# Editing a nanobody against a Xanthomonadaceae hydrolase

The target is a urease superfamily metal-dependent hydrolase from Xanthomonadaceae, possibly a single domain of it.

Target sequence: MDRASGLAALNTVLTTRLASRTAIAVAVGVHPSQVSRIAAGHFKKLEGHALRVCKFAQNLLLQHGSEGNAQVEALGRKMLELVSSRPEVATALNVMLDAMLNQAPGGRLAGPRPG

Its site includes a loop at R17 to S20, a hydrophobic helical patch of A23, V26, A27 and V28, and a helical face bearing F56, N59, L60, Q63, H64 and E67.

Starting nanobody: QVQLQESGGGLVQPGGSLRLSCAASGLTFSNYVMSWYRQAPGKERELVATTTSFDDIIQYADSVKGRFTISRDNAKNTVSLQMNSLKPEDTAVYYCNLIVLLTPSGDEYWGQGTQVTVSS

In silico complex, binder last:
């Protein structure tokens, strides 16, 4: 992990609220002001406190992605098992999924806007 | 509702050992940081040891390094603190803390505390 990727990981965690500065500080054993300083890029080399903070952020992002993938895979398996054991559900499931996929914030359809 | 229950506190002579345990119930999240804090009379609460549920990051206060060991059992959502070579200055109420990760709320929970007294 280099300095740029470490900073990107930390700032991603903070801006997406995957952990607060306090939570990071507790997990890494540093003062919250150090987390803020590191997030602002106020350090020379990725070592010491900066390394520990950025590595924690990177590990947290990896854990977040891993859980998302596992959830998608588990859902896919359940859907396949359901449809395979009860084929009559497939039509109702497609109707439900189509309805959900056609819903958008504000009720407008996706795609290029007409005129 | 998440609840934290500490156990294992008590009275011990200098040089003795105690093992604290903290069990989390009602936890619906698998990603969290669990910590031990302590507060001696007339002093501010201080972080003693911390661990996360998903990686190997462990930190200790300098005053307890080499004497205290934190460990976790993710299947039981339990963290333990093995305290060896206890000194009178380790006398405090020890608190378990849990902060939820990977959620915007970042909820924090505290146990009720368990008294550790090191005295001859």
């Amino acid at each position: 992990m280099d300095r740029a990727s470490g900073l990107a990981a930390l700032n991603t965690v903070l801006t997406t609220r995957l952990a607060s500065r306090t939570a990071i500080a507790v997990a890494v054993g540093v003062h919250p002001s150090q987390v803020s300083r590191i997030a602002a890029g106020h350090f020379k080399k990725l070592e010491g406190h900066a390394l520990r903070v950025c590595k924690f952020a990177q590990n947290l992002l990896l854990q977040h992605g891993s859980e998302g993938n596992a959830q998608v895979e588990a859902l896919g398996r359940k859907m396949l098992e359901l449809v395979s054991s009860r084929p009559e559900v497939a039509t109702a499931l497609n109707v439900m999924l189509d309805a959900m996929l056609n819903q958008a914030p504000g009720g407008r359809l996706a795609g290029p806007r007409p005129g | 509702q998440v609840q934290l229950q500490e156990s294992g506190g008590g009275l011990v002579q200098p040089g003795g050992s105690l093992r604290l345990s903290c069990a989390a119930s009602g936890l619906t999240f698998s990603n969290y940081v669990m910590s031990w804090y302590r507060q001696a009379p007339g002093k501010e609460r201080e972080l003693v040891a911390t661990t996360t549920s998903f990686d190997d990051i462990i930190q200790y206060a300098d005053s307890v390094k080499g004497r205290f060991t934190i460990s976790r059992d993710n299947a039981k959502n339990t963290v333990s603190l093995q305290m060896n070579s206890l000194k009178p200055e380790d006398t405090a109420v020890y608190y378990c803390n849990l902060i939820v990760l990977l959620t915007p709320s970042g909820d924090e929970y505290w146990g009720q505390g368990t008294q550790v007294t090191v005295s001859s």

Numbering is sequential along each chain, without an antibody scheme. All structures and binding effects here are predicted by computation, and none is measured. Each trial is compared with the reference, the best design so far.

## L102→G

In CDR3, L102 touches target L18, L60, Q63 and H64. What happens without its side chain?

Predicted affinity is about the same, and the reference stays. Glycine keeps the position's backbone hydrogen bond to target L18, which may matter more than the side chain.

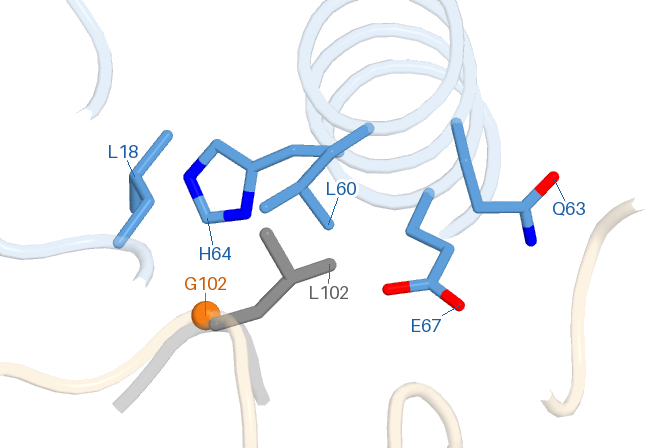
L102→G, with the old side chain gray, the new residue orange, and target L18, L60, Q63 and H64 blue. In every panel, a dashed line is a polar contact in that particular model; a bond that most other predictions lack is treated as absent in the text.

## N31→L/S105→D

N31 in CDR1 hydrogen-bonds to target Q63 and E67, while S105 in CDR3 has no lasting contact. How do leucine and aspartate fare?

The pair is expected to reduce affinity. L31 rests against Q63 and D105 stays free, so the missing hydrogen bonds are a plausible cause.

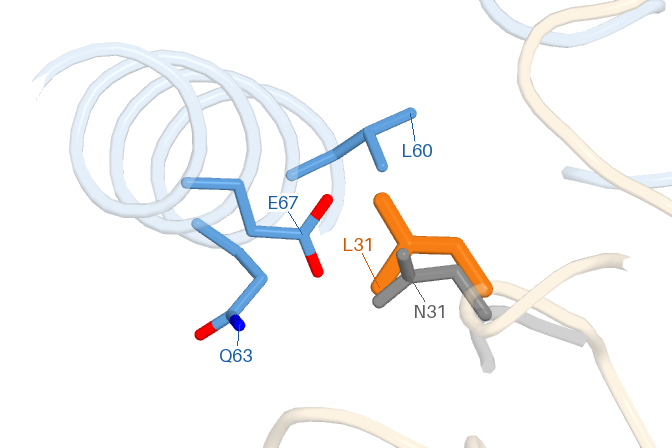
N31→L beside target L60, Q63 and E67.

## N31→L

What if leucine alone replaces the amide that bonds to target Q63 and E67?

Predicted affinity is again lower. Leucine touches both residues but cannot hydrogen-bond through its side chain, and in this setting its packing apparently fails to compensate.

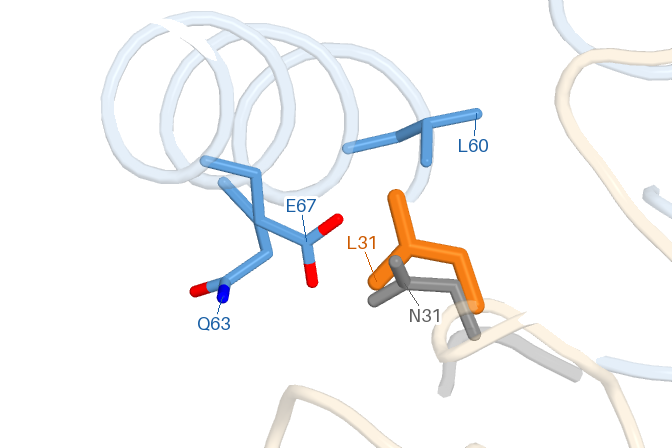
N31→L with target L60, Q63 and E67.

## N31→I/L102→K

Suppose isoleucine replaces that same amide, and lysine replaces the leucine lying against target L18, L60, Q63 and H64. What follows?

The result is a predicted loss. I31 touches Q63 and E67, and K102 forms a salt bridge with E67, which seems not to repay the lost hydrogen bonds and packing.

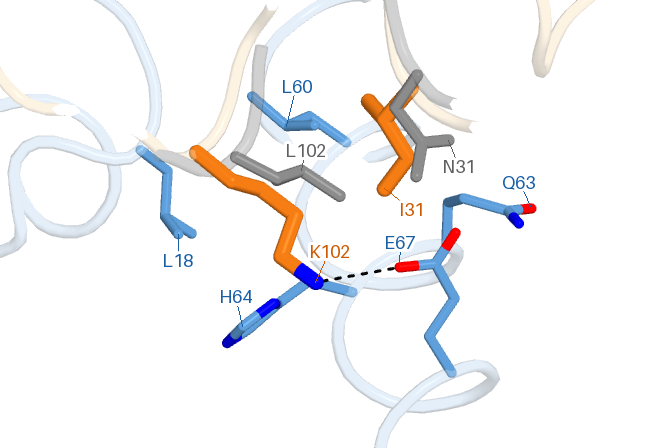
N31→I/L102→K near target L18, Q63 and E67.

## V33→I/L102→G

V33 in CDR1 touches target A27. What comes of enlarging it while removing the L102 side chain from target L18, L60, Q63 and H64?

Predicted affinity is higher, and both edits enter the reference. I33 reaches target A23 as well as A27, and G102 keeps the backbone bond. Since L102→G alone was neutral, the likely contributor is isoleucine's extra carbon, filling space beside the small alanines.

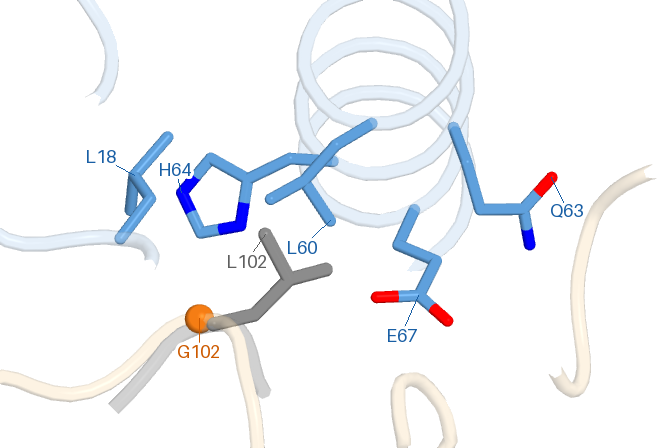
L102→G beside target L18, L60, Q63 and H64.

## L101→F

L101 in CDR3 sits among target A19, F56 and L60. How does an aromatic ring do there?

It brings a large predicted loss. The nanobody can no longer be placed reliably, so the new contacts are unknown. The ring may be too bulky or rigid.

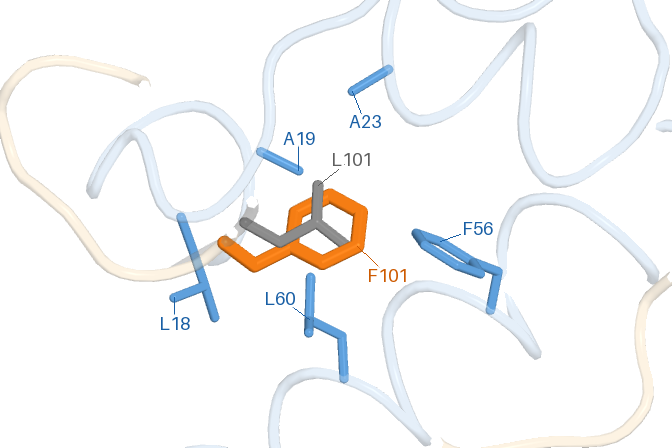
L101→F among target A19, F56 and L60.

## S35→K/T103→S

S35 grazes target V26, and T103 grazes target R17 and L18. What do lysine and serine do at such light contacts?

Predicted affinity is far lower, with no dependable model of the complex. A long, charged lysine near hydrophobic V26 is a suspect, though neither edit is tested alone.

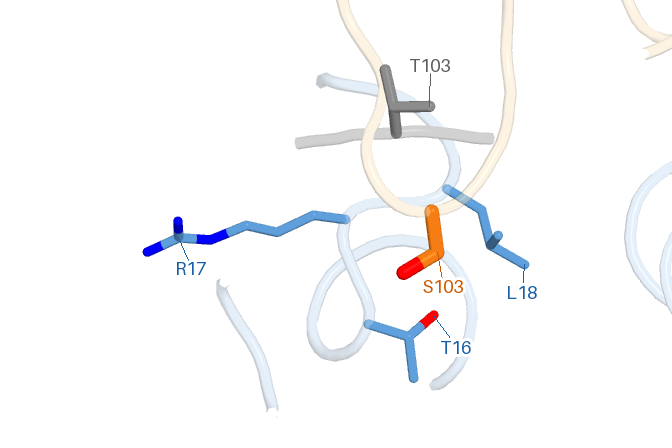
T103→S near target T16, R17 and L18.

## T50→F

T50 in CDR2 lies against target A27. What if phenylalanine faces this hydrophobic patch?

The edit is expected to reduce affinity sharply. No trustworthy arrangement emerges, perhaps because a ring has no room so close to the helix.

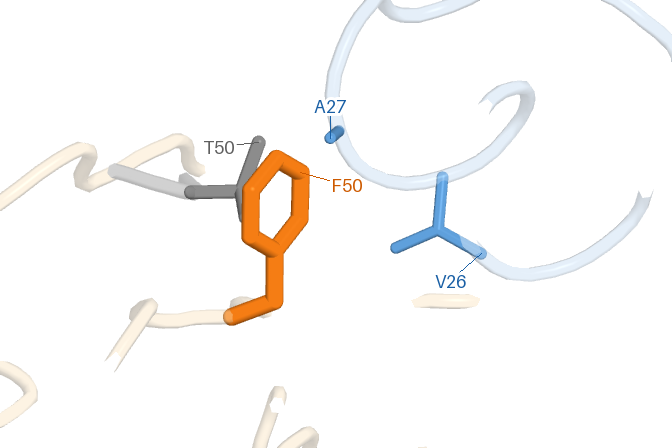
T50→F beside target V26 and A27.

## F54→D/Q59→K

In CDR2, F54 covers target F56, N59, L60 and Q63, while Q59 touches target G29 and hydrogen-bonds to the V28 backbone. What happens when both become charged?

A large predicted loss follows, and the binding geometry is uncertain. Burying aspartate against a partly hydrophobic helix could be costly, but lysine may contribute too.

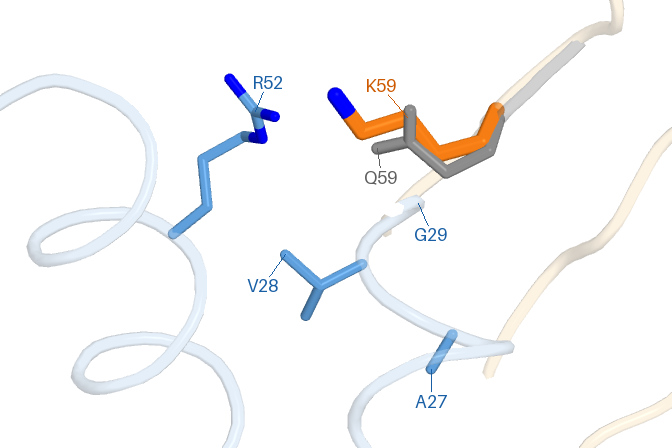
Q59→K, laid onto the earlier design's pose, near target V28, G29 and R52.

## F54→I/L101→E

F54 and L101 both contact target F56 and L60. How do isoleucine and glutamate compare?

Predicted affinity is much lower, and the model finds no convincing placement. A carboxylate probably suits these nonpolar neighbors poorly, although the two edits cannot be separated here.

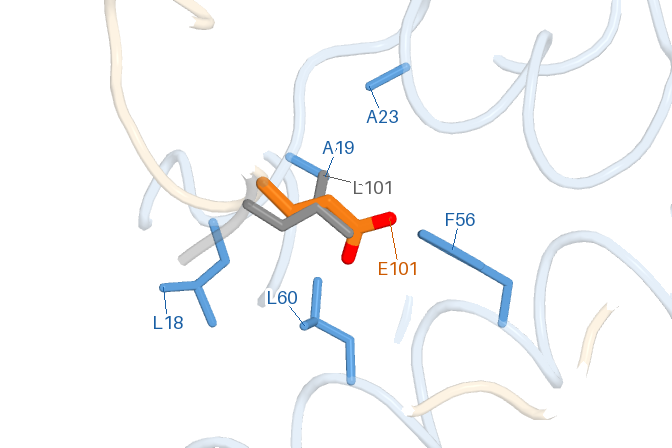
L101→E, laid onto the earlier design's pose, near target A19, F56 and L60.

## G102→M/P104→W

G102 bonds to the backbone of target L18, and P104 leans on target R17. What does enlarging both do?

Together they are expected to reduce affinity greatly. M102 reaches target L18, L60, Q63 and H64, and W104 still meets R17, but nanobody N31 loses L60 and L101 loses F56. The added bulk may displace neighbors, or losing proline may loosen the loop.

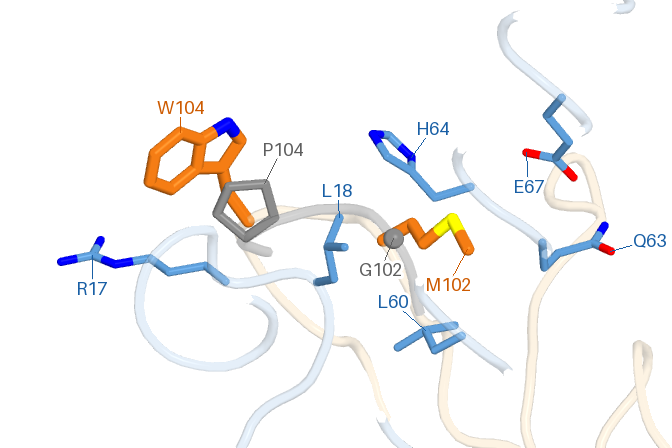
G102→M/P104→W with target R17, L18, L60 and H64.

## N31→T/D55→Y

N31 now touches target L60 and Q63 and bonds to E67, while D55 bonds to target N59. What about threonine and tyrosine?

This trial gives a predicted loss. T31 keeps the E67 bond but leaves L60. Y55 gives up the N59 bond and meets target F56, which nanobody T52 and I57 release, so the ring may merely displace existing contacts.

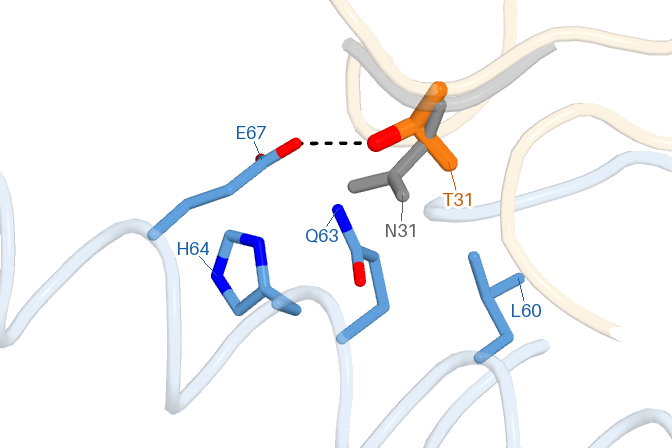
N31→T near target L60, Q63 and E67.

## T50→A/F54→P

T50 meets target A27, and F54 spans target F56, N59, L60 and Q63. What if both shrink?

Predicted affinity hardly moves, and the reference stays. A50 only skims target V26, and P54 retains just Q63. New hydrogen bonds, from nanobody D55 to Q63 and nanobody Q59 to the A27 backbone, may compensate.

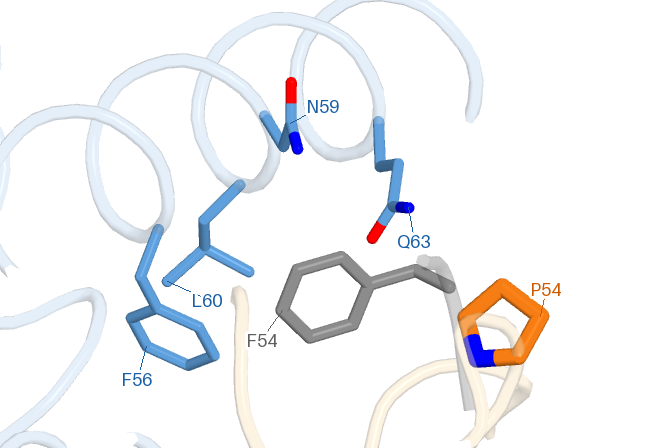
F54→P against target F56, N59, L60 and Q63.

## S30→A/T50→S

S30 hydrogen-bonds to target E67, and T50 touches target A27. Does trimming them matter?

Little change in affinity is predicted, and neither edit is kept. A30 loses its bond while S50 gains one to the backbone of target V26, possibly an even trade.

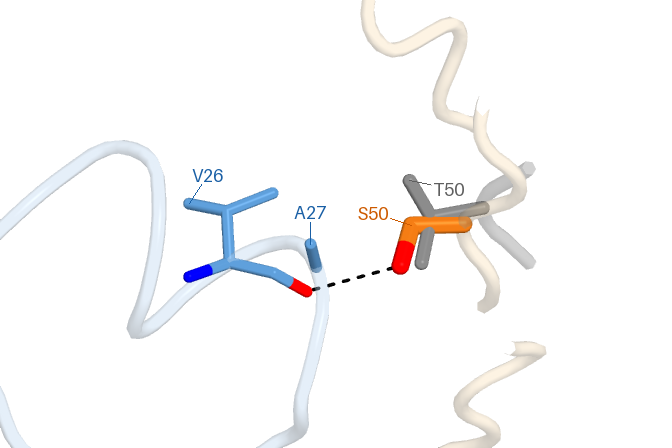
T50→S beside target V26 and A27.

## N31→L alongside I33 and G102

In this reference, N31 touches target L60 and Q63 and bonds to E67. What does leucine do here?

It is expected to enhance affinity, and it joins the reference. L31 lies across target L60, Q63, H64 and E67. In the earlier trials, nanobody L102 occupied part of this surface. Glycine probably frees that room, which would explain why the same edit now has the opposite effect.

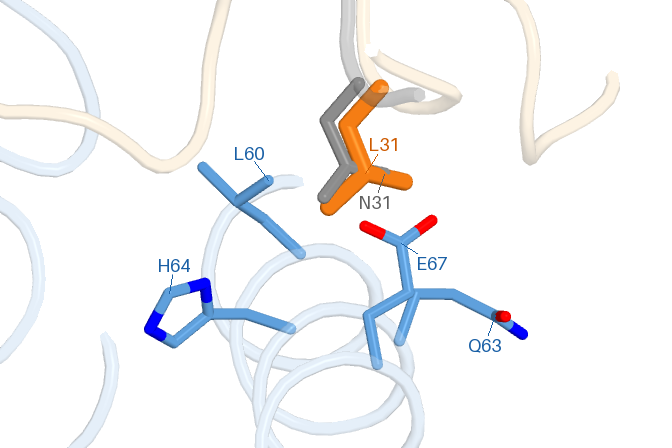
N31→L with target L60, Q63, H64 and E67.

## I57→T/G102→L

I57 in CDR2 contacts target F56, and G102 holds the backbone of target L18. What happens with threonine at 57 and leucine back at 102?

The predicted loss is large. T57 leaves F56, and L102 meets target L18 and H64 as nanobody L31 loses H64. Competition between the leucines and reduced cover on F56 could both contribute.

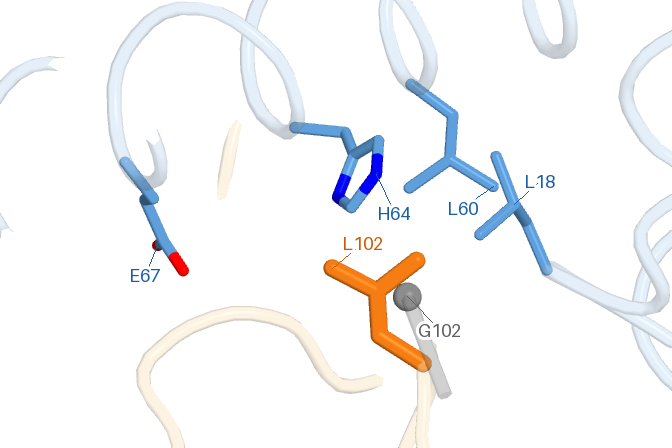
G102→L near target L18, L60 and H64.

## L31→R/L101→M

L31 contacts target L60, Q63, H64 and E67, and L101 contacts target A19, F56 and L60. How do longer, more flexible side chains fare?

Predicted affinity is far lower. The complex is too uncertain to show whether arginine pairs with E67, and contacts cannot say which edit is responsible.

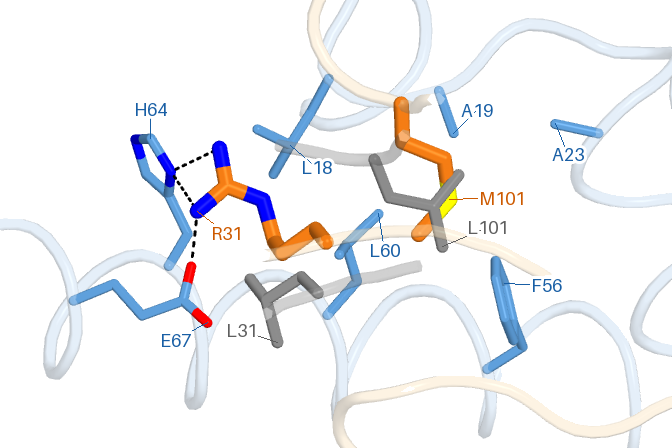
L31→R/L101→M among target A19, F56, L60, H64 and E67.

## T52→V/G106→S

T52 in CDR2 only brushes target A27 and F56, and G106 in CDR3 has no stable contact. What do valine and serine bring?

They bring a predicted gain, and both are carried forward. V52 settles against A27 and F56, while S106 lightly meets target R17 and S20, and nanobody L101 leaves F56 and L60. Swapping a hydroxyl for a methyl plausibly suits this nonpolar spot, but no trial isolates it.

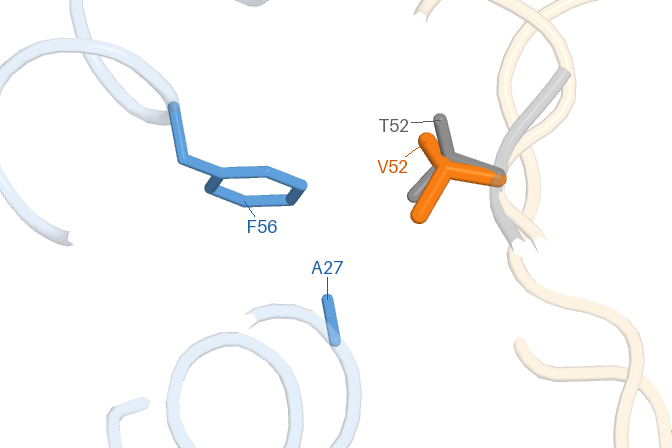
T52→V beside target A27 and F56.

## F54→I

F54 still covers target F56, N59, L60 and Q63. What if it stays hydrophobic but loses its ring?

Isoleucine is expected to reduce affinity steeply. It touches the same residues, though nanobody L31 loses L60. The contacts do not explain so large an effect, especially as proline was tolerated alongside T50→A in an earlier reference.

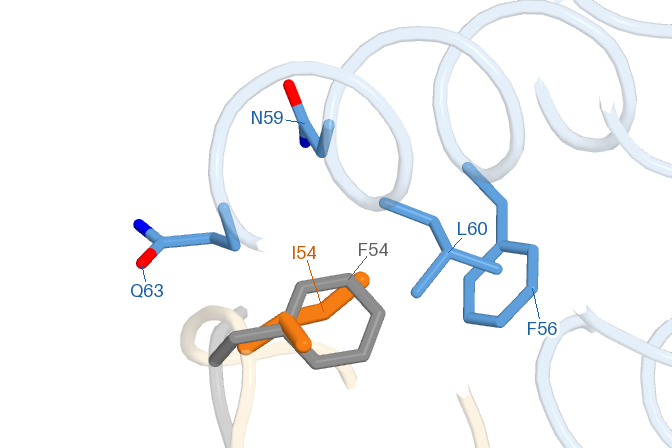
F54→I against target F56, N59, L60 and Q63.

## What this target wants

The best design carries N31→L/V33→I/T52→V/L102→G/G106→S, and its predicted affinity is far higher than the starting nanobody's.

Final sequence: QVQLQESGGGLVQPGGSLRLSCAASGLTFSLYIMSWYRQAPGKERELVATTVSFDDIIQYADSVKGRFTISRDNAKNTVSLQMNSLKPEDTAVYYCNLIVLGTPSSDEYWGQGTQVTVSS

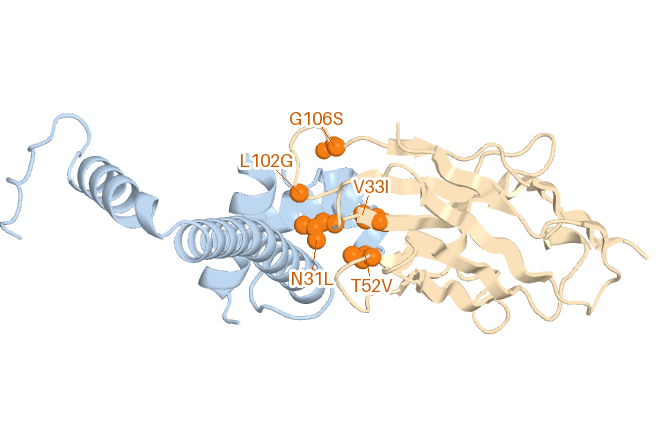
The final complex, with the target pale blue, the nanobody pale orange, and side chains that differ from the start as orange spheres.

The predictions favor closely fitted hydrophobic side chains: I33 against target A23 and A27, V52 and I57 against target F56, and F54 and L31 along the helix bearing target L60 and Q63. Leucine at 31 is favored only once I33 and G102 are present, probably because glycine makes room while preserving the backbone bond to target L18.

Around this core, nanobody S30, D55 and Q59 hydrogen-bond to target E67, N59 and the V28 backbone, respectively, and nanobody P104 rests on target R17.

The predictions also favor keeping nanobody position 50 small and retaining leucine at 101. They disfavor phenylalanine at either position, and isoleucine at 54. With less certainty, since these edits came in pairs, they argue against charge at 31, 35, 54 or 101, and against restoring bulk at 102.